# Substitutions in a nanobody against a BrnT family toxin

The target, a bacterial BrnT family toxin: MKFEWDEEKNKTNQIKYGISFDVAREIFDDPFTLSFLDERFNYLEERWISIGQSKNDKIIVVAHLFYNEKGEEIIRIISARKATQKERKAYEKI

The starting nanobody, numbered sequentially along its chain: EVQLVESGGGLVQPGGSLRLSCAASGFNLGFYDMSWVRQAPGKGLEWVAVIFDGTDPTDYVDSVKGRFTISRDNAKKSLYLQMNSLRAEDTAVYYCARLDEFSITLSESAIDVRGQGTLVTVSS

Backbone model:
């Protein structure tokens, strides 16, 4: 599994939400990460909202694409923020 | 401060054309999914068109496909809606909207920021 993102978006995400995409990617090492398909539009590449735990025990919400390229799974990170208290509680009940 | 300001609305005859513009400030337009939504008199909001920050093609509600085109110019910080072959049913206040990056539902809460709107009236 590979990770990619736009570096300018990574910089603005750190200003806006205080989360780097390097930290955001850590949730994909969490076996309890919850993922929800975004079906608002007829996307060609799947869009997901994933909720998981970073190495520093932060619960992080990540908006991302998921697709296969040449037999390799790719996660493209779009945005990330800290979970709200409601989202944290929902994650912790699993 | 994040702002969206719509312009280009007006009165037009059926079959006519209008081009709506949306001036964006306070954020990088190219890093967000952007949409045009409309509200007809006495009705709720309807999603009209969306343009994505990734590689996905633009998308439209069925009633406007082939007639409307969403576009953006990131250097001019502007979003556009070209409306052709206008019909009376297209009469509405049109809003430029920045979509919430983390919503998975198509509701009013999925709009992060929107402008004040511009009125489009299609009448004989």
């Amino acid at each position: 599994m590979k990770f990619e993102w736009d570096e300018e978006k990574n910089k603005t995400n750190q200003i806006k939400y205080g989360i780097s995409f390097d930290v955001a990617r850590e949730i994909f090492d969490d076996p309890f990460t919850l993922s929800f398909l975004d079906e608002r539009f007829n996307y060609l590449e799947e869009r997901w909202i994933s909720i998981g735990q970073s190495k520093n025990d932060k619960i992080i919400v990540v908006a991302h694409l998921f697709y296969n390229e040449k037999g390799e799974e790719i996660i493209r990170i779009i945005s990330a923020r800290k979970a709200t208290q409601k989202e944290r509680k929902a994650y912790e009940k699993i | 401060e994040v702002q969206l300001v719509e312009s280009g609305g007006g009165l037009v005859q059926p079959g006519g054309s209008l081009r709506l513009s949306c001036a964006a400030s306070g954020f990088n337009l190219g890093f967000y999914d952007m949409s045009w939504v409309r509200q007809a008199p006495g009705k709720g909001l309807e999603w009209v068109a969306v343009i994505f920050d990734g590689t996905d093609p633009t998308d439209y509600v069925d009633s406007v496909k082939g007639r409307f085109t969403i576009s953006r110019d990131n250097a001019k910080k502007s979003l556009y809606l070209q409306m052709n072959s206008l019909r009376a049913e297209d009469t509405a206040v049109y809003y430029c909207a920045r979509l919430d990056e983390f919503s998975i539902t198509l509701s009013e809460s999925a709009i992060d920021v929107r402008g004040q709107g511009t009125l489009v009236t299609v009448s004989s």

All structures and binding outcomes here are computed predictions, and none comes from an experiment.

## 1. Position 54

The first candidate has phenylalanine in place of Gly54, a nanobody CDR2 residue with no lasting target contact. Predicted binding is improved, and this candidate becomes the incumbent, the design on which further substitutions are made. The new ring rests on the toxin's Leu65, Tyr67 and Arg76, probably covering surface that glycine leaves bare, although the nanobody's Asp53 loses its salt bridge to target Lys9.

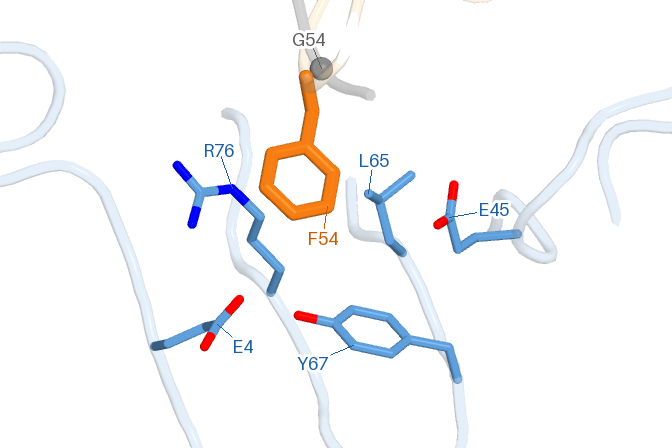
Phenylalanine (orange) in place of Gly54 (gray), with target residues including Leu65, Tyr67 and Arg76 in blue. Throughout, dashed lines are the polar contacts of just the one model drawn; some don't hold up in repeat predictions, and the text doesn't count them.

## 2. Position 102

Next comes tyrosine in place of Phe102, whose CDR3 ring sits in a pocket lined by target Tyr17, Ile49, Val61, Ala63, Ser79, Ala80 and Arg81. This candidate is less likely to bind, by the model. Tyrosine hydrogen-bonds to Ser79 and the Ala80 backbone but stops packing against Tyr17, while the nanobody's Glu101 loses its bonds to target Lys16 and Tyr17. Fitting a hydroxyl into this largely nonpolar site may cost more than the new bonds repay.

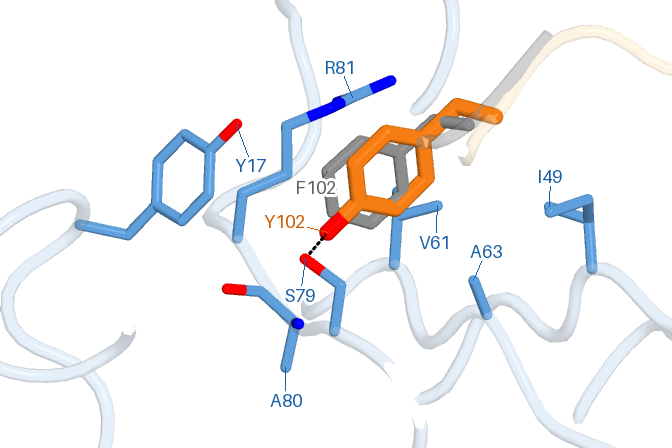
Tyrosine in place of Phe102, with target Tyr17, Ser79 and Ala80.

## 3. Position 106

This candidate carries valine in place of Leu106, which lies in CDR3 against the toxin's Arg40 and Phe41. Predicted binding is essentially unchanged, so the incumbent stays. The shorter valine reaches only Arg40, suggesting that contact with Phe41 from this position matters little.

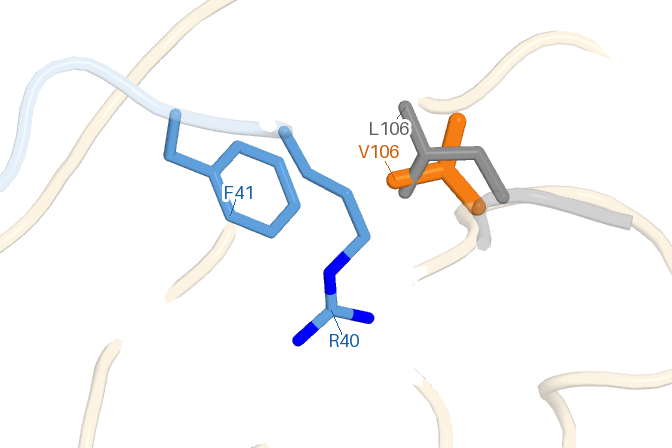
Valine in place of Leu106, beside target Arg40 and Phe41.

## 4. Position 54

Serine in place of Phe54 removes the ring lying on target Leu65, Tyr67 and Arg76. By the model, the candidate is about as likely to bind as the incumbent, which keeps Phe54. Serine only grazes target Arg47, but the nanobody's Asp53, Asp59 and Leu99 gain contacts with target Lys9, Asn42 and Phe41, respectively. These may offset the missing ring.

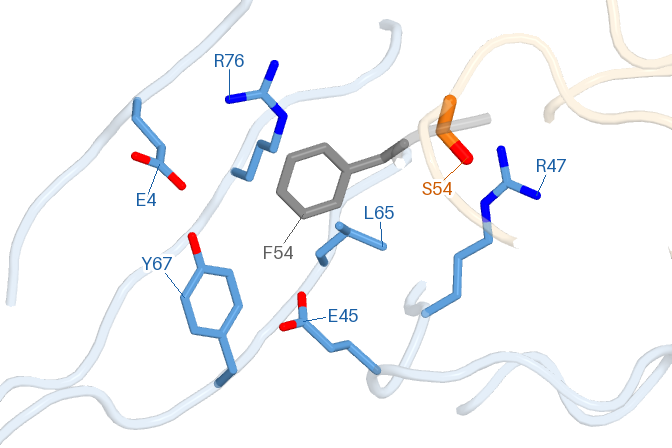
Serine in place of Phe54, with target Arg47, Leu65, Tyr67 and Arg76.

## 5. Position 102

Glutamate in place of Phe102 exchanges the ring among target Tyr17, Ile49, Val61 and Ala63 for an acidic side chain. Predicted binding is greatly reduced. No reliable arrangement of the complex emerges, so new contacts cannot be described. The likely cause is lost aromatic packing, together with the cost of pulling a charge out of water into nonpolar surroundings.

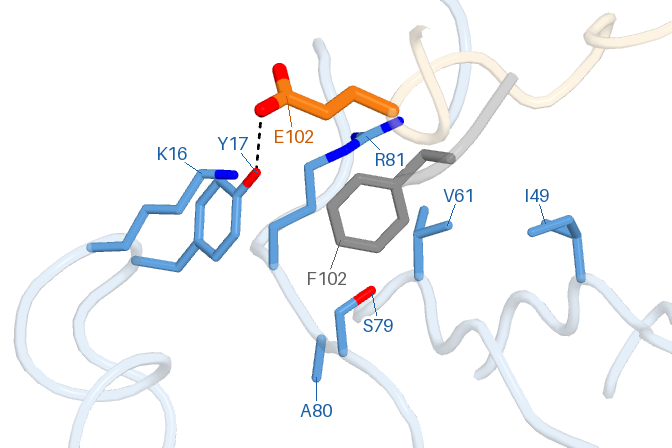
Glutamate in place of Phe102, with target Tyr17, Ile49 and Val61.

## 6. Positions 98 and 102

Two CDR3 substitutions come together: asparagine in place of Arg98, which sits near the like charge of target Lys16, and glutamate in place of Phe102, the pocket's occupant. The model finds this candidate far less likely to bind. Again, the nanobody cannot be placed with confidence. Any relief of charge repulsion apparently fails to make up for Glu102, and the effect of Asn98 alone remains unknown.

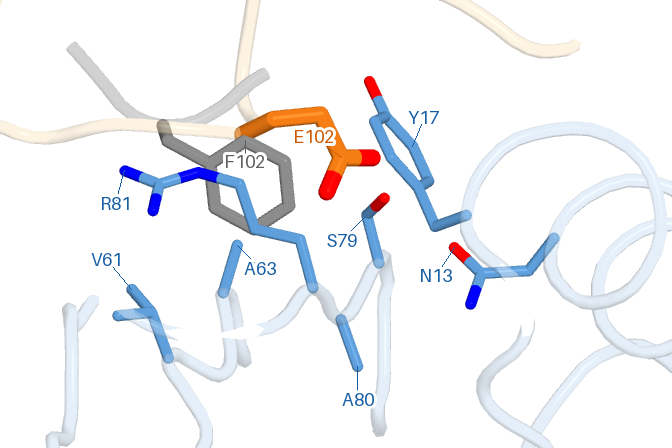
Glutamate in place of Phe102, overlaid on the incumbent's pose, with target Tyr17, Val61 and Ala63.

## 7. Positions 104 and 106

Here CDR3 has leucine in place of Ile104, which touches target Asp38 and Ile49, and tryptophan in place of Leu106, which touches target Arg40 and Phe41. Predicted binding is improved, and both substitutions enter the incumbent. Leu104 keeps the old contacts and adds target Phe36, whereas Trp106 only brushes its neighbours. The nanobody's Pro57, Asp59 and Leu99 also gain packing on the toxin loop spanning Phe41 to Leu44. Broader packing may explain the gain, but neither substitution can be credited alone.

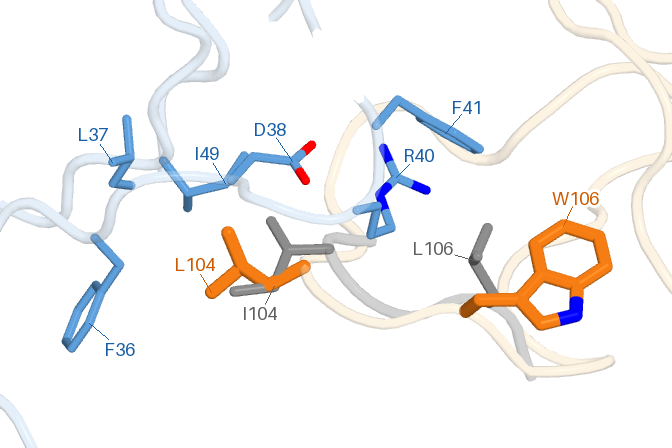
Leucine in place of Ile104 and tryptophan in place of Leu106, with target Phe36, Arg40, Phe41 and Ile49.

## 8. Position 52

Alanine in place of Phe52 trims a CDR2 side chain that meets target Phe41 and Tyr43. The candidate is more likely to bind, by the model, and becomes the incumbent. Alanine still touches Tyr43, and the nanobody's Trp106 now settles against Phe41. Removing bulk may let this toxin loop fit more comfortably against the nanobody.

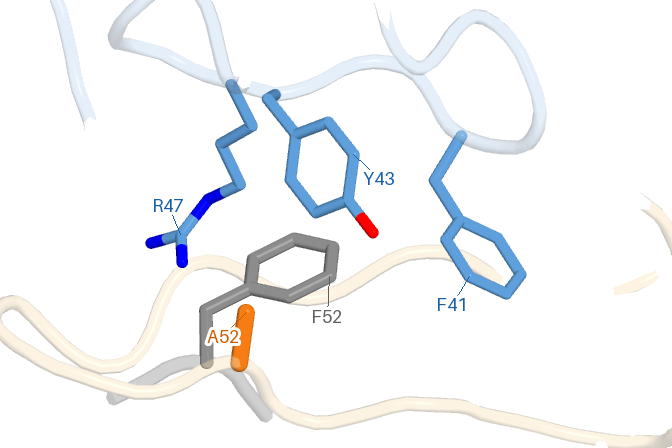
Alanine in place of Phe52, near target Phe41, Tyr43 and Arg47.

## 9. Positions 31 and 102

This candidate combines methionine in place of Phe31, a CDR1 residue against target Asp6, Glu8 and Lys9, with leucine in place of Phe102 in the pocket. Predicted binding is sharply reduced. Met31 keeps the backbone hydrogen bond to Lys9 but packs only against Asp6. Leu102 stays in the pocket without reaching target Ile49, and neighbouring Glu101 lets go of target Ser79. The loss of either flat ring could contribute.

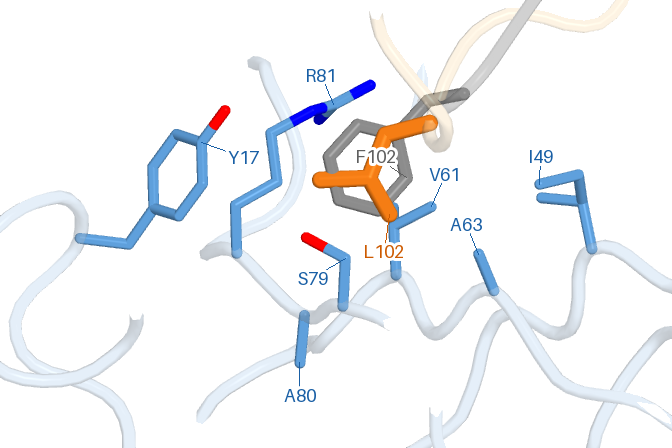
Leucine in place of Phe102, with target Tyr17, Ile49 and Ser79.

## 10. Position 54

Serine in place of Phe54 returns, now alongside Ala52, Leu104 and Trp106, again taking the nanobody's ring off target Leu65, Tyr67 and Arg76. This time predicted binding is reduced. Serine makes no persistent contact, Asp53 of the nanobody loses its backbone hydrogen bond to target Arg47, and the compensating gains of candidate 4 do not recur. A substitution's cost evidently can depend on the rest of the design.

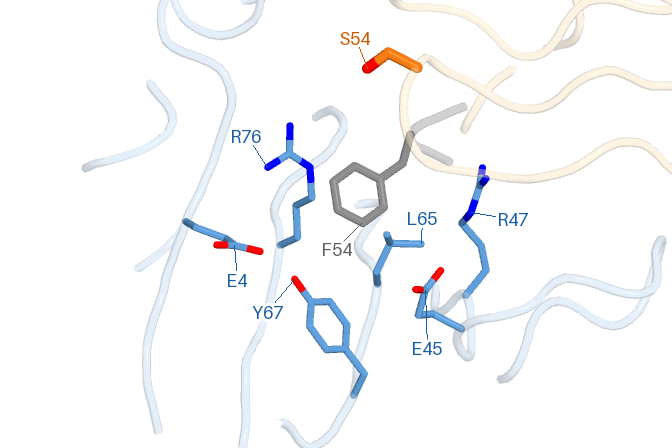
Serine in place of Phe54, near target Arg47, Leu65, Tyr67 and Arg76.

## 11. Positions 50 and 102

Tyrosine in place of Val50 enlarges a CDR2 residue touching target Phe41, while tryptophan in place of Phe102 enlarges the ring in the pocket. By the model, the candidate is much less likely to bind. Yet Tyr50 adds packing on target Tyr43 and a hydrogen bond to Arg47, and Trp102 retains the pocket contacts and hydrogen-bonds to target Tyr17. These contacts do not explain the result, though losses at the nanobody's Ala52 and Asp59 hint at crowding.

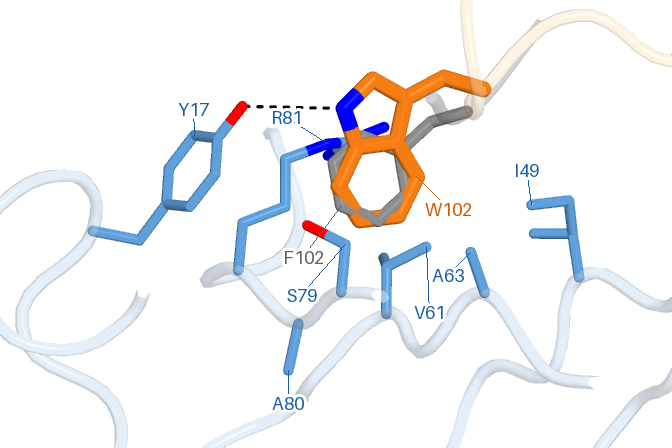
Tryptophan in place of Phe102, with target Tyr17, Val61 and Ala63.

## 12. Positions 54 and 106

The next candidate has isoleucine in place of Phe54, which covers target Leu65, Tyr67 and Arg76, and aspartate in place of Trp106, which leans on target Phe41. Predicted binding is greatly reduced. Ile54 reaches only Arg76, and Asp106 scarcely meets target Arg40, forming no salt bridge. Losing nonpolar packing in both places is a plausible cause, though their shares cannot be separated.

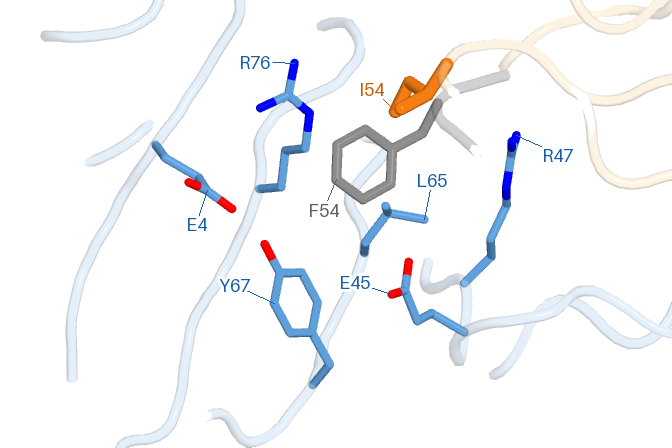
Isoleucine in place of Phe54, with target Leu65, Tyr67 and Arg76.

## 13. Position 101

Glutamine in place of Glu101 neutralizes a CDR3 residue that forms a salt bridge with target Lys9 and a hydrogen bond with target Ser79. The model makes this candidate less likely to bind. Glutamine still lies against Ser79 but forms neither bond. Since the side chains are similar in size, the charged carboxylate is probably what matters.

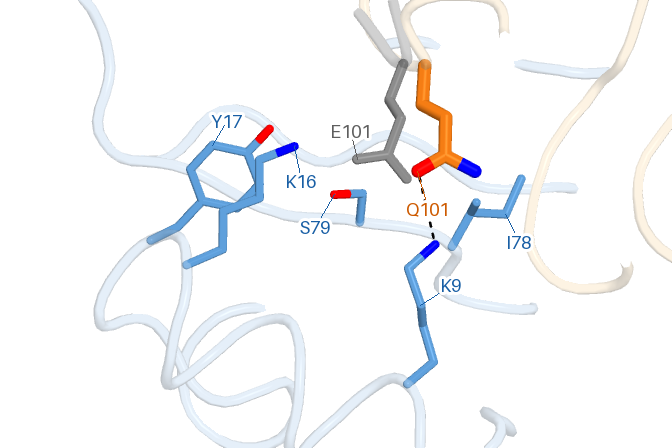
Glutamine in place of Glu101, with target Lys9, Lys16 and Ser79.

## 14. Position 104

Arginine in place of Leu104 brings a positive charge to the position facing target Phe36, Asp38 and Ile49. Predicted binding is about the same, and the incumbent retains leucine. Arginine packs against Phe36 and Ile49 without pairing with Asp38, so its long hydrocarbon stem may stand in for leucine. A new salt bridge between the nanobody's Asp112 and target Lys16 may also compensate.

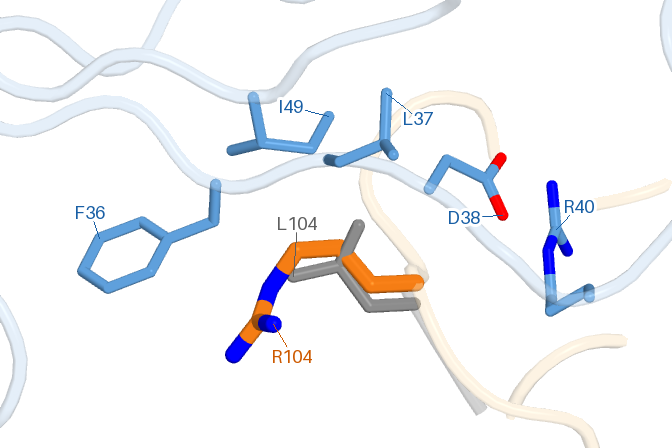
Arginine in place of Leu104, beside target Phe36, Asp38 and Ile49.

## 15. Position 59

Lysine in place of Asp59 reverses the charge of a CDR2 residue that touches target Phe41 and Asn42 and hydrogen-bonds to the Asn42 backbone. Predicted binding is reduced. Lysine keeps only the Phe41 contact, and the nanobody's Ala52, Asp53 and Phe54 also lose contacts. Its amine cannot accept a hydrogen bond as aspartate does, which may loosen the seating of CDR2.

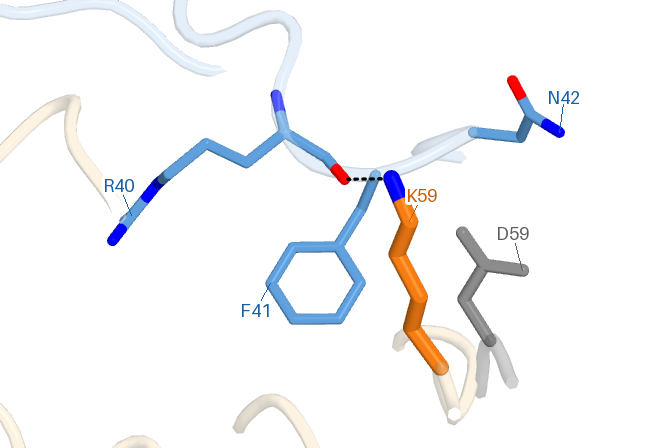
Lysine in place of Asp59, near target Arg40, Phe41 and Asn42.

## 16. Position 31

This candidate has leucine in place of Phe31, the CDR1 ring against target Asp6, Glu8 and Lys9. It is about as likely to bind as the incumbent, by the model, and Phe31 stays. Leucine preserves that packing and the backbone hydrogen bond to Lys9, so an aromatic ring seems unnecessary here.

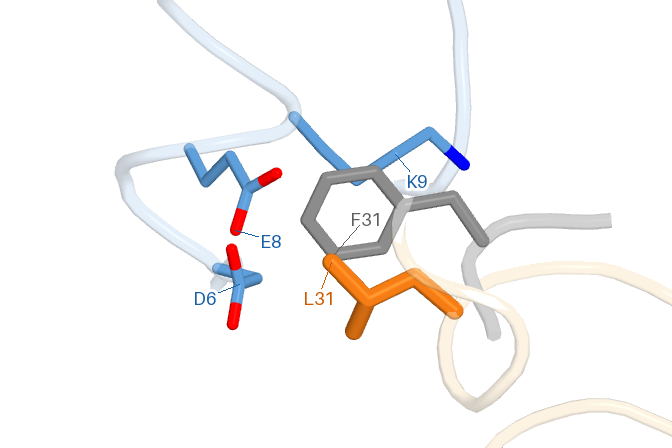
Leucine in place of Phe31, with target Asp6, Glu8 and Lys9.

## 17. Positions 104 and 106

Isoleucine in place of Leu104 and leucine in place of Trp106 restore the starting CDR3. The outgoing leucine touches target Phe36, Asp38 and Ile49, and the tryptophan touches target Phe41. Predicted binding is roughly unchanged, so the incumbent stands. Ile104 gives up Phe36, while Leu106 meets both Arg40 and Phe41 of the toxin. The advantage seen in candidate 7 thus seems to fade once Ala52 is present.

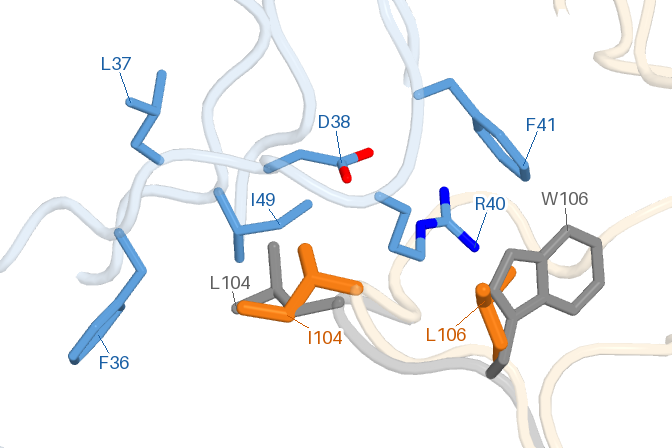
Isoleucine in place of Leu104 and leucine in place of Trp106, with target Phe36, Asp38, Arg40 and Phe41.

## 18. Position 54

Threonine in place of Phe54 puts a small polar side chain where the ring meets target Leu65, Tyr67 and Arg76. The candidate is less likely to bind, by the model. Threonine only skims Leu65, and the nanobody loses the Ala52 contact with target Tyr43 and the Asp53 backbone bond to target Arg47. It is probably too short to cover this patch.

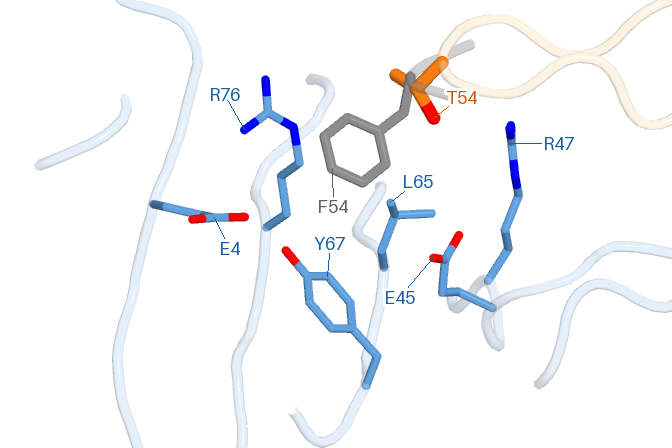
Threonine in place of Phe54, with target Arg47, Leu65, Tyr67 and Arg76.

## The resulting design and what the target wants

The best design overall is candidate 8: EVQLVESGGGLVQPGGSLRLSCAASGFNLGFYDMSWVRQAPGKGLEWVAVIADFTDPTDYVDSVKGRFTISRDNAKKSLYLQMNSLRAEDTAVYYCARLDEFSLTWSESAIDVRGQGTLVTVSS

It carries alanine in place of Phe52, phenylalanine in place of Gly54, leucine in place of Ile104 and tryptophan in place of Leu106. Predicted binding is greatly improved over the start, and the interface is modelled with moderate confidence.

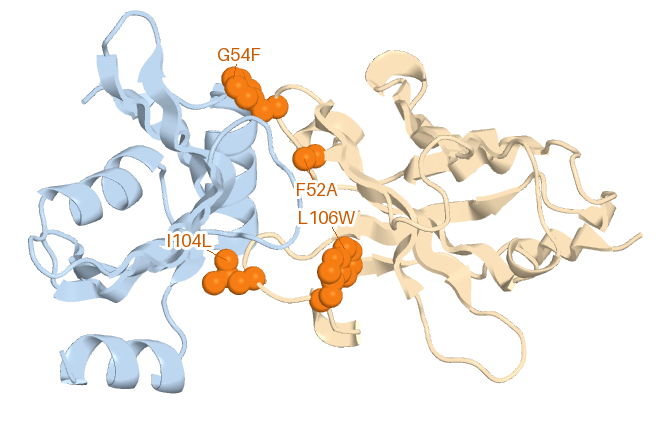
The whole final complex, with the target pale blue, the nanobody pale orange and side chains that differ from the start as orange spheres.

The predictions favor, above all, phenylalanine at nanobody position 102, in the pocket around target Tyr17, Ile49, Val61 and Ala63. Tyrosine there reduces predicted binding and glutamate reduces it greatly; leucine and tryptophan also fare badly, though each is seen only with a second substitution. Acidic side chains are favored at nanobody positions 101, facing target Lys9 and Ser79, and 59, facing the target's Asn42 backbone.

In CDR2, the predictions favor a small residue at 52, beside target Tyr43, and phenylalanine at 54, across target Leu65, Tyr67 and Arg76. Other nanobody positions are more forgiving: 31 accepts phenylalanine or leucine, 104 accepts leucine, isoleucine or arginine, and 106 accepts nonpolar side chains of several sizes. The changes to avoid, by the model, are adding polarity at 102, neutralizing 101, reversing the charge at 59, and shrinking 54 once the other favored substitutions are in place.